Side-chain swaps in a minibinder against an anti-sigma factor antagonist

The target was an anti-sigma factor antagonist from Actinomycetes.

Target sequence: MTGDQAPAAEQLLRVESRRAGPAMVVTVAGEVDMFTAPRVEAAVGRALADPAVDVIVVDLTQVEFLDQAGLSALVTAHRAAQRQDEPLRVVVDHNRPVVRPLEITGLERVLALYYDVAEALGEPRGSGG

Starting binder sequence: FDKEKLVREMVDELVKTFGDTHFIREGEKLLEKVKDVVGEAEFREIMKEAWYRALDYAERRQQ

Folding the sequences together gives this model.
Amino acid sequence: MTGDQAPAAEQLLRVESRRAGPAMVVTVAGEVDMFTAPRVEAAVGRALADPAVDVIVVDLTQVEFLDQAGLSALVTAHRAAQRQDEPLRVVVDHNRPVVRPLEITGLERVLALYYDVAEALGEPRGSGG
Amino acid sequence: FDKEKLVREMVDELVKTFGDTHFIREGEKLLEKVKDVVGEAEFREIMKEAWYRALDYAERRQQ
Repeated sequence: MTGDQAPAAEQLLRVESRRAGPAMVVTVAGEVDMFTAPRVEAAVGRALADPAVDVIVVDLTQVEFLDQAGLSALVTAHRAAQRQDEPLRVVVDHNRPVVRPLEITGLERVLALYYDVAEALGEPRGSGG
Repeated sequence: FDKEKLVREMVDELVKTFGDTHFIREGEKLLEKVKDVVGEAEFREIMKEAWYRALDYAERRQQ
């Protein structure tokens, strides 16, 4: 029997932030659900509160599970970024555990989705144009 | 405690919110109903089951 207490939420999710010029890249790995989603919201909130940060990139390429609470956290973060006239840029690549829920719920039409962090940062990929 | 009924109720509520940016945290409502009966690990498994069933249901209707 797995016992009557889940492992600490930190064991199920990792959230790391790093500056990339005017951007804050928030990298999320593991499971995003009602127990862990608040940590994603907090990381985005801290980035929004930082006056040196003009762009927030949320990297979901290492997320293994994303449920309705996780989607709600992304929408909340998206709306908070919109109020600052700066949409949240969400990196998904082909990460099926993230892409499938977004497609089925229709949120791929709401969130600004990108294939990699370089694209989300507006960096050229070595060819002009 | 009727797990199947709760899972079905959650699936129904989740499917209603698909395509709407006014998401409701349905997991918190379900937790309030069952928090005295199951532990957190068991509740997480119920939530995962409901979520996957909601996705499967909605995907089939989109086809």

All structures were computer models, and all effects on binding were predicted by scoring their interfaces, not measured.

The first variant, T21E/E40I, scored level with the starting binder, which remained the incumbent, the best design so far and the base for the next swap. T21 on the binder's second helix had no stable partner, whereas glutamate there formed a salt bridge with target R79. On the third helix, I40 kept the contact E40 had made with target F35 and added target Q5, but binder L31 left target M34.

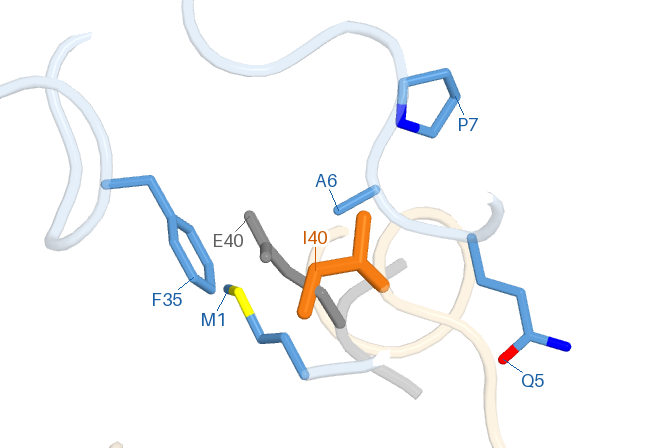
E40I is shown with the old side chain in gray, the new one in orange and target residues, including Q5 and F35, in blue. Each close-up shows one of several predicted models, with close polar atoms joined by dashes; only those that persist from model to model count as bonds in the text.

With L55Y/A58S, predicted binding was much weaker. L55 on the binder's third helix had rested against target R100, P101 and I104, while A58 only grazed I104. The variant could not be placed reliably on the target. Crowding by the larger tyrosine was plausible, but the two swaps could not be judged separately.

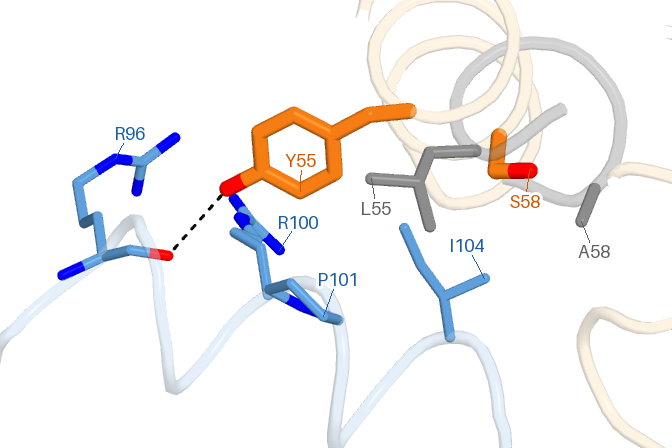
L55Y/A58S is shown with target R96, R100, P101 and I104.

E26H left predicted binding essentially unchanged. E26 on the binder's second helix had only brushed target Q68, and histidine found no lasting partner, so there was probably little to lose. Binder W51 picked up target P101 without evident benefit.

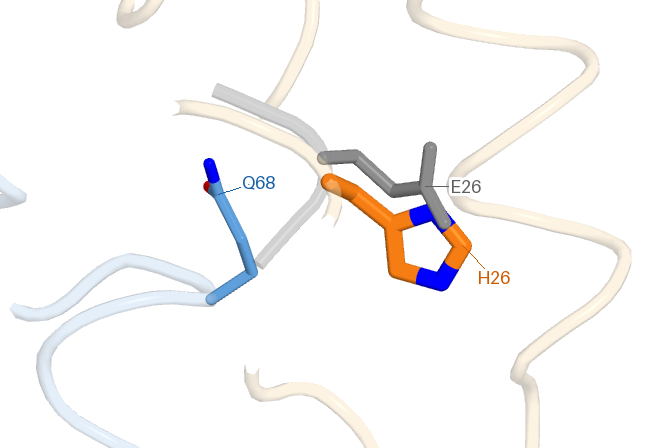
E26H appears beside target Q68.

K48F was computed to be strongly unfavorable. K48 on the binder's third helix had done two jobs, forming a salt bridge with target E31 and lying against target F65. Lysine suits such a site because it carries a charge at the end of a hydrocarbon chain. Phenylalanine cannot pair with an acid, a likely cost, although the variant's placement was too uncertain to show new contacts.

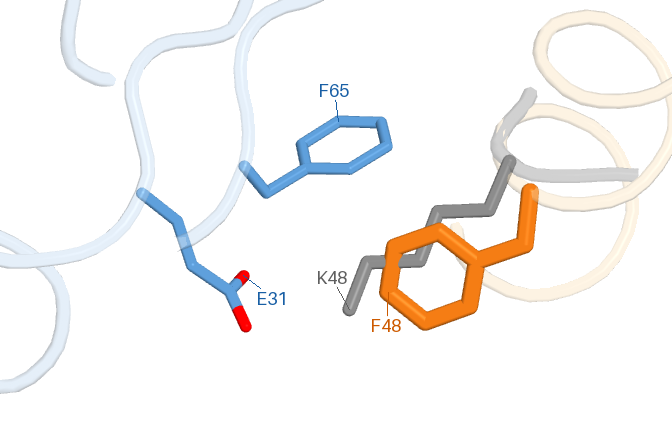
K48F is laid onto the earlier design's pose beside target E31 and F65.

E26R/L55Y scored far below the incumbent. Binder R26 made no persistent contact, and Y55 kept target R100 and I104 but lost P101. The binder shifted, and its G19 and I24 gained contacts. Meanwhile its third helix lost the packing of W51 on target L66, the salt bridge from D56 to target R100 and the hydrogen bond from Q62 to target I104. Tyrosine at 55 was again suspect, though not isolated.

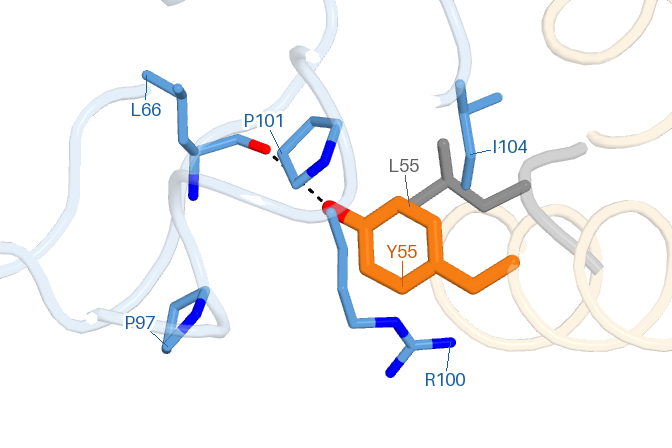
L55Y is drawn with target L66, P97, R100, P101 and I104.

Q62K was computed to be neutral. Near the end of the binder's third helix, Q62 had made a hydrogen bond to the backbone of target I104. Lysine, also a donor, kept that bond and added packing on the same residue, which may explain why it was tolerated.

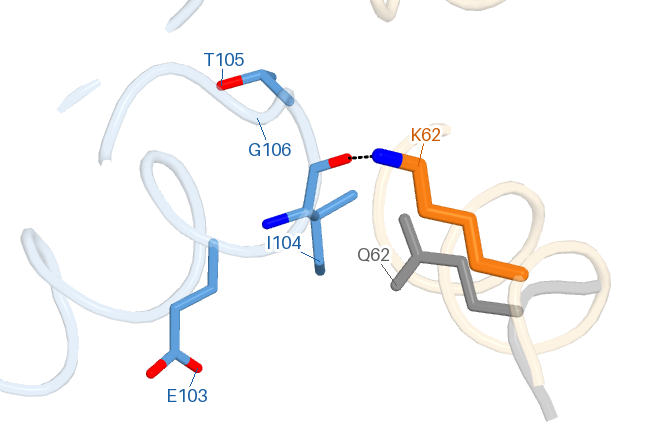
Q62K is shown near target E103, I104, T105 and G106.

W51S made predicted binding far weaker. From the middle of the binder's third helix, W51 had touched target F65, L66, D67, Q68 and L71 and hydrogen-bonded to the L66 backbone. Tryptophan combines a broad ring with an NH donor, and serine is much too small to cover the same surface. No dependable binding position emerged, consistent with the loss of an anchor.

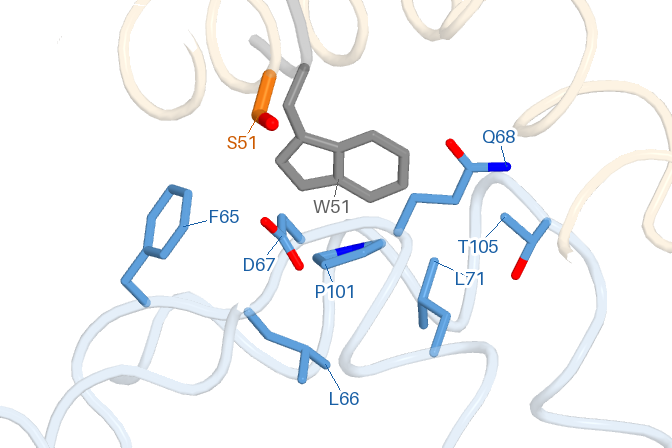
W51S is shown with target residues including F65, L66, D67, Q68 and L71.

G39K/L55F scored below the incumbent. In a binder loop, G39 had lacked a regular partner, and lysine only just reached target Q5. F55 retained target P101 and I104 but not R100, and binder W51 again lost its packing on target L66. This suggested that a ring at 55 could disturb the tryptophan one helical turn away, although G39K might have contributed.

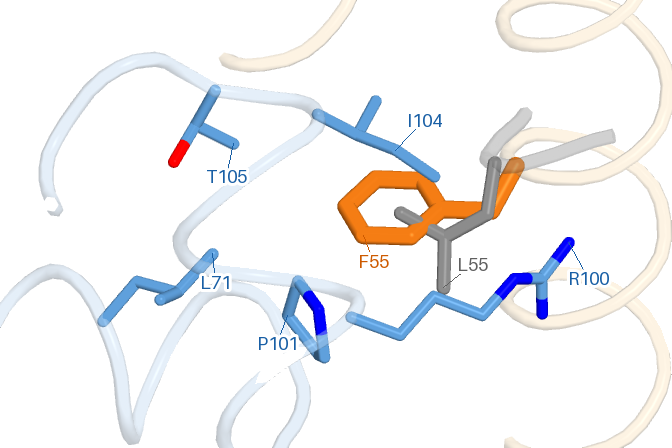
L55F appears with target L71, R100, P101, I104 and T105.

For E40I/Q62R, predicted binding was about the same as the incumbent's. Binder I40 lay against target F35 as glutamate had, while R62 lost the backbone hydrogen bond and merely skimmed target E103 and I104. Target M34 exchanged binder F43 for binder M47. The bond from position 62 appeared dispensable, at least in this pairing.

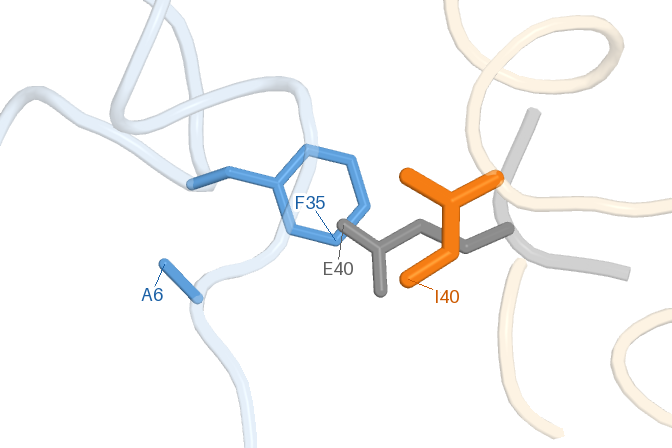
E40I is drawn beside target A6 and F35.

E40L also scored on a par with the incumbent. Leucine preserved the contact with target F35, while binder L31 and R44 lost their packing on target M34 and L12, respectively. Glutamate, isoleucine and leucine had all reached F35, suggesting that the hydrocarbon part of glutamate was already enough.

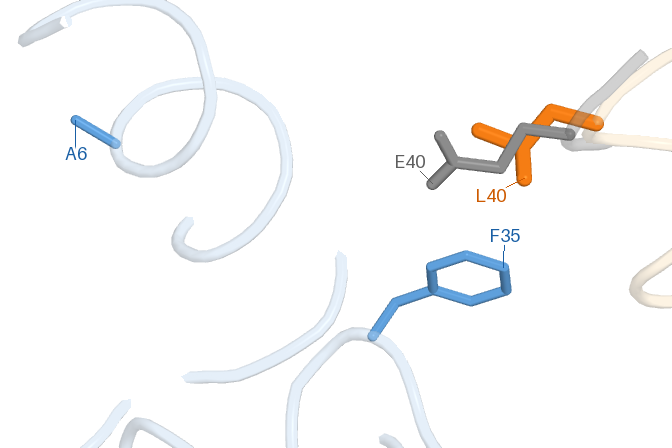
E40L is shown with target A6 and F35.

F18L/L55Y was computed to be highly unfavorable. F18 on the binder's first helix had covered target I104 and T105, but the smaller leucine reached only I104. Binder Y55 lost target R100, kept P101 and I104, and hydrogen-bonded to the backbone of target L66. Elsewhere, binder K35 met target F35 and binder L31 left target M34. Tyrosine at 55 had now accompanied large losses with three different partner swaps, making it the likely common cause.

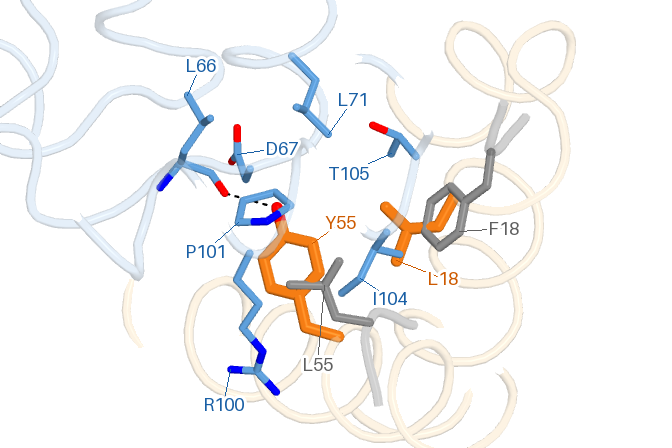
F18L/L55Y appears with target residues including L66, P101, I104 and T105.

With V38K/E45R, predicted binding was much stronger, and this variant became the incumbent, carrying both swaps forward. Neither binder position, 38 in a loop or 45 on the third helix, had a stable target contact before or after. The binder shifted, however: its F1 met target F35, and its L6 met target M34 and F35. Binder L14 left target Q68, and binder L31 and F43 left target M34. Added positive charge might have suited a site containing target E31, D33, E64 and D67, or the swaps might have altered how the helices settled. The contacts did not establish the cause, and neither swap could be credited alone.

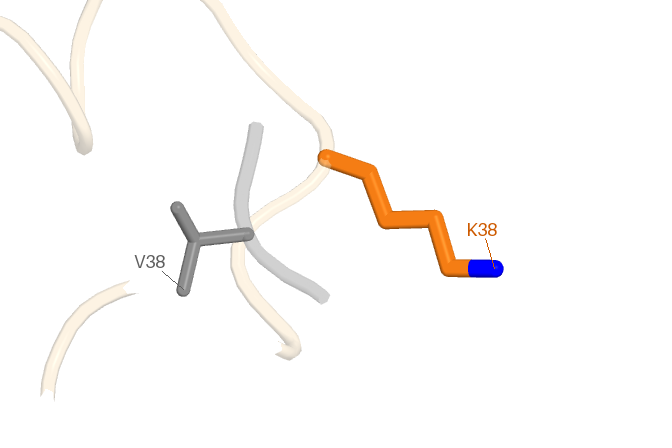
V38K is shown with no target residue near enough to draw.

L6F scored about the same as the new incumbent and was not kept. On the binder's first helix, both side chains lay against target M34 and F35, so either hydrophobic shape seemed adequate. Binder Q62 also gained packing on target I104.

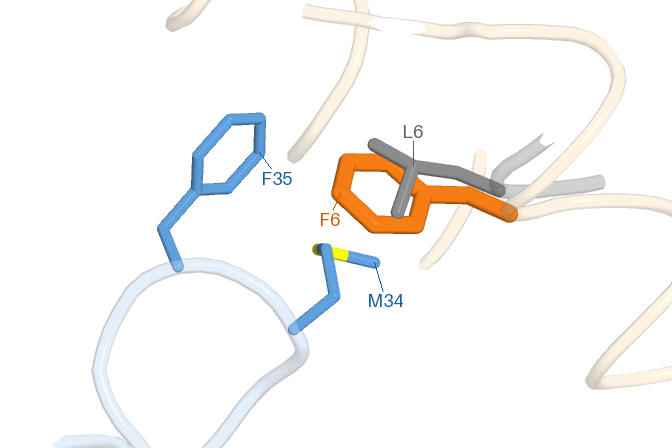
L6F is drawn beside target M34 and F35.

Predicted binding was weaker for F18Y/R44L. Binder Y18 hydrogen-bonded to the backbone of target I104 and T105 but stopped packing on T105. R44 on the binder's third helix had touched target L12 and F35 and, in this incumbent, formed salt bridges with target E31 and D33. Leucine instead lay against target D33, M34 and F35, and binder F43 regained M34. The added contacts probably failed to repay the lost charge pairing, though either swap could have been costly.

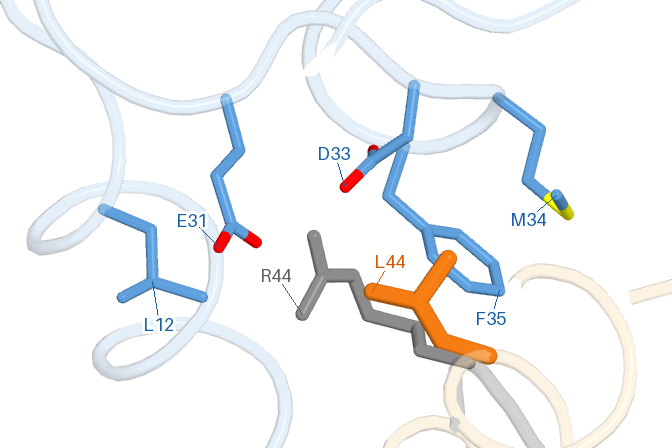
R44L is shown with target L12, E31, D33, M34 and F35.

M47Q/W51M fell far below the incumbent in score. On the binder's third helix, Q47 kept methionine's contact with target M34 and added a hydrogen bond to target D67. M51 still reached target F65, D67 and Q68, but lost L71 and L66, including the backbone hydrogen bond. Together with W51S, this pointed to a need for tryptophan's size and donor, without clearing M47Q.

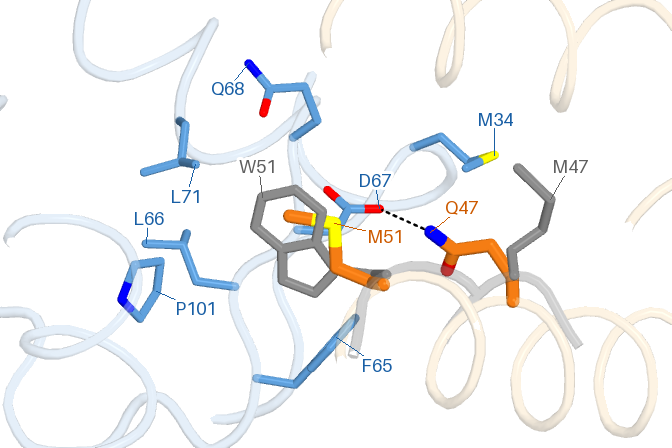
M47Q/W51M appears with target residues including M34, F65, L66, D67 and L71.

F43D was computed to be very unfavorable. F43 on the binder's third helix had leaned on target F35, whereas aspartate held no consistent contact. Binder E40 and M47 also lost target F35 and M34, respectively, although binder Q62 gained packing on target I104. A short, charged side chain probably unsettled the packing around the hydrophobic M34 and F35.

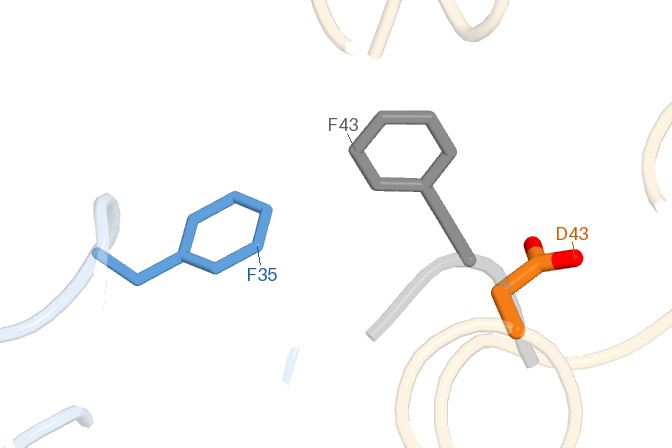
F43D is drawn beside target F35.

L55N/Q62V gave much weaker predicted binding. Binder L55 had been touching target P101 and I104, but polar asparagine kept only I104, and V62 lost the hydrogen bond to that residue's backbone. Since E40I/Q62R had shed the same bond without penalty, L55N was the likelier cause.

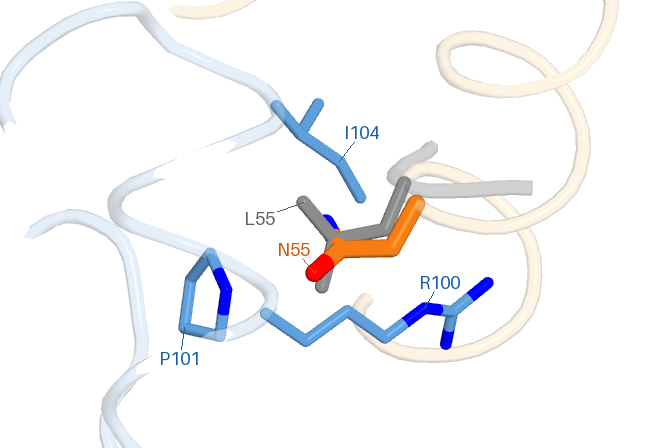
L55N is shown with target R100, P101 and I104.

F18Y/K48H scored below the incumbent. Binder Y18 again gained a hydrogen bond to the backbone of target I104 and lost its packing on T105. Binder H48 stayed against target F65 but traded the salt bridge with target E31 for a hydrogen bond to D33. Histidine, shorter and usually uncharged, may have been a poor substitute for lysine. Yet F18Y had now appeared in two unfavorable variants and could also have been responsible.

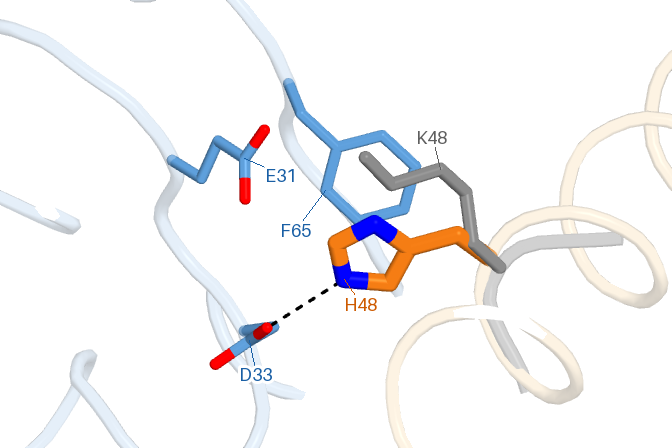
K48H appears beside target E31, D33 and F65.

E13F was computed to be favorable and became the incumbent. E13 on the binder's first helix had touched only target Q68. Phenylalanine kept that contact and extended to target L71 and T105. The gain belonged to this single swap, and probably arose because the ring covered nonpolar surface that a charged glutamate suited poorly.

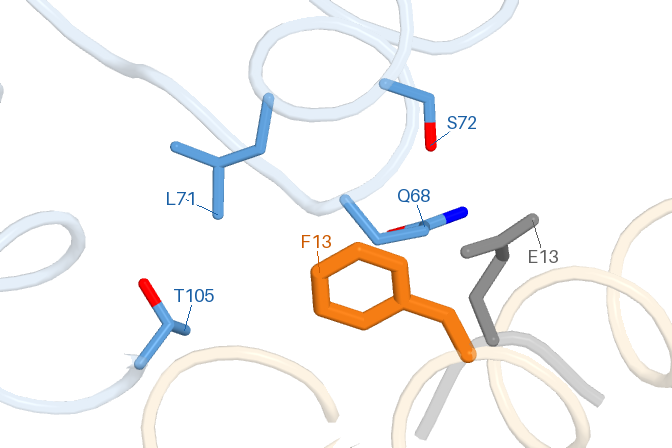
E13F is drawn with target Q68, L71, S72 and T105.

The best design overall was therefore E13F/V38K/E45R. It scored far above the starting binder, and its interface was predicted with confidence.

Final binder sequence: FDKEKLVREMVDFLVKTFGDTHFIREGEKLLEKVKDVKGEAEFRRIMKEAWYRALDYAERRQQ

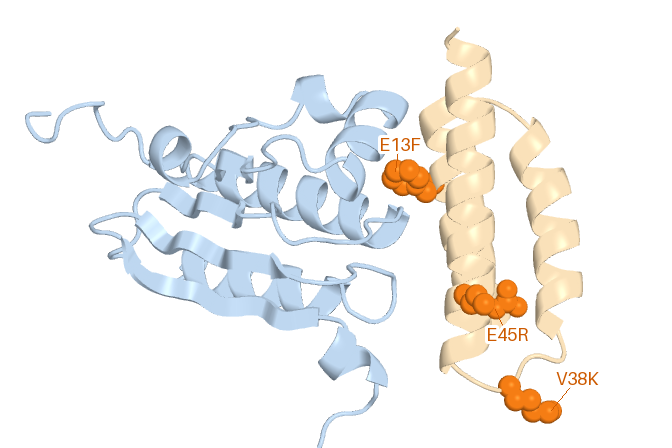
The final complex is shown with the target in pale blue, the binder in pale orange and the side chains changed from the start as orange spheres.

The predictions favored a binder with tryptophan at 51, spanning the target surface from F65 to L71 and bonding to the L66 backbone, and a medium-sized aliphatic leucine at 55 against target P101 and I104. Phenylalanine suited binder position 13 beside target L71 and T105, position 43 beside target F35 and, less certainly, position 18 beside target I104 and T105. Around this packing, the favored design paired binder R44 and K48 with target D33 and E31, and kept K38 and R45 together, though their benefit was unexplained. Binder D56 and E59 paired with target R100 but were never varied.

Binder positions 6, 26, 40 and 62 accepted some swaps without gain. The changes to avoid, on these predictions, were a smaller side chain at 51, an aromatic or polar one at 55, an acid at 43 and, probably, loss of the positive charge at 44 or 48. Extra hydrogen bonds did not rescue variants that gave up the favored packing or charge pairs.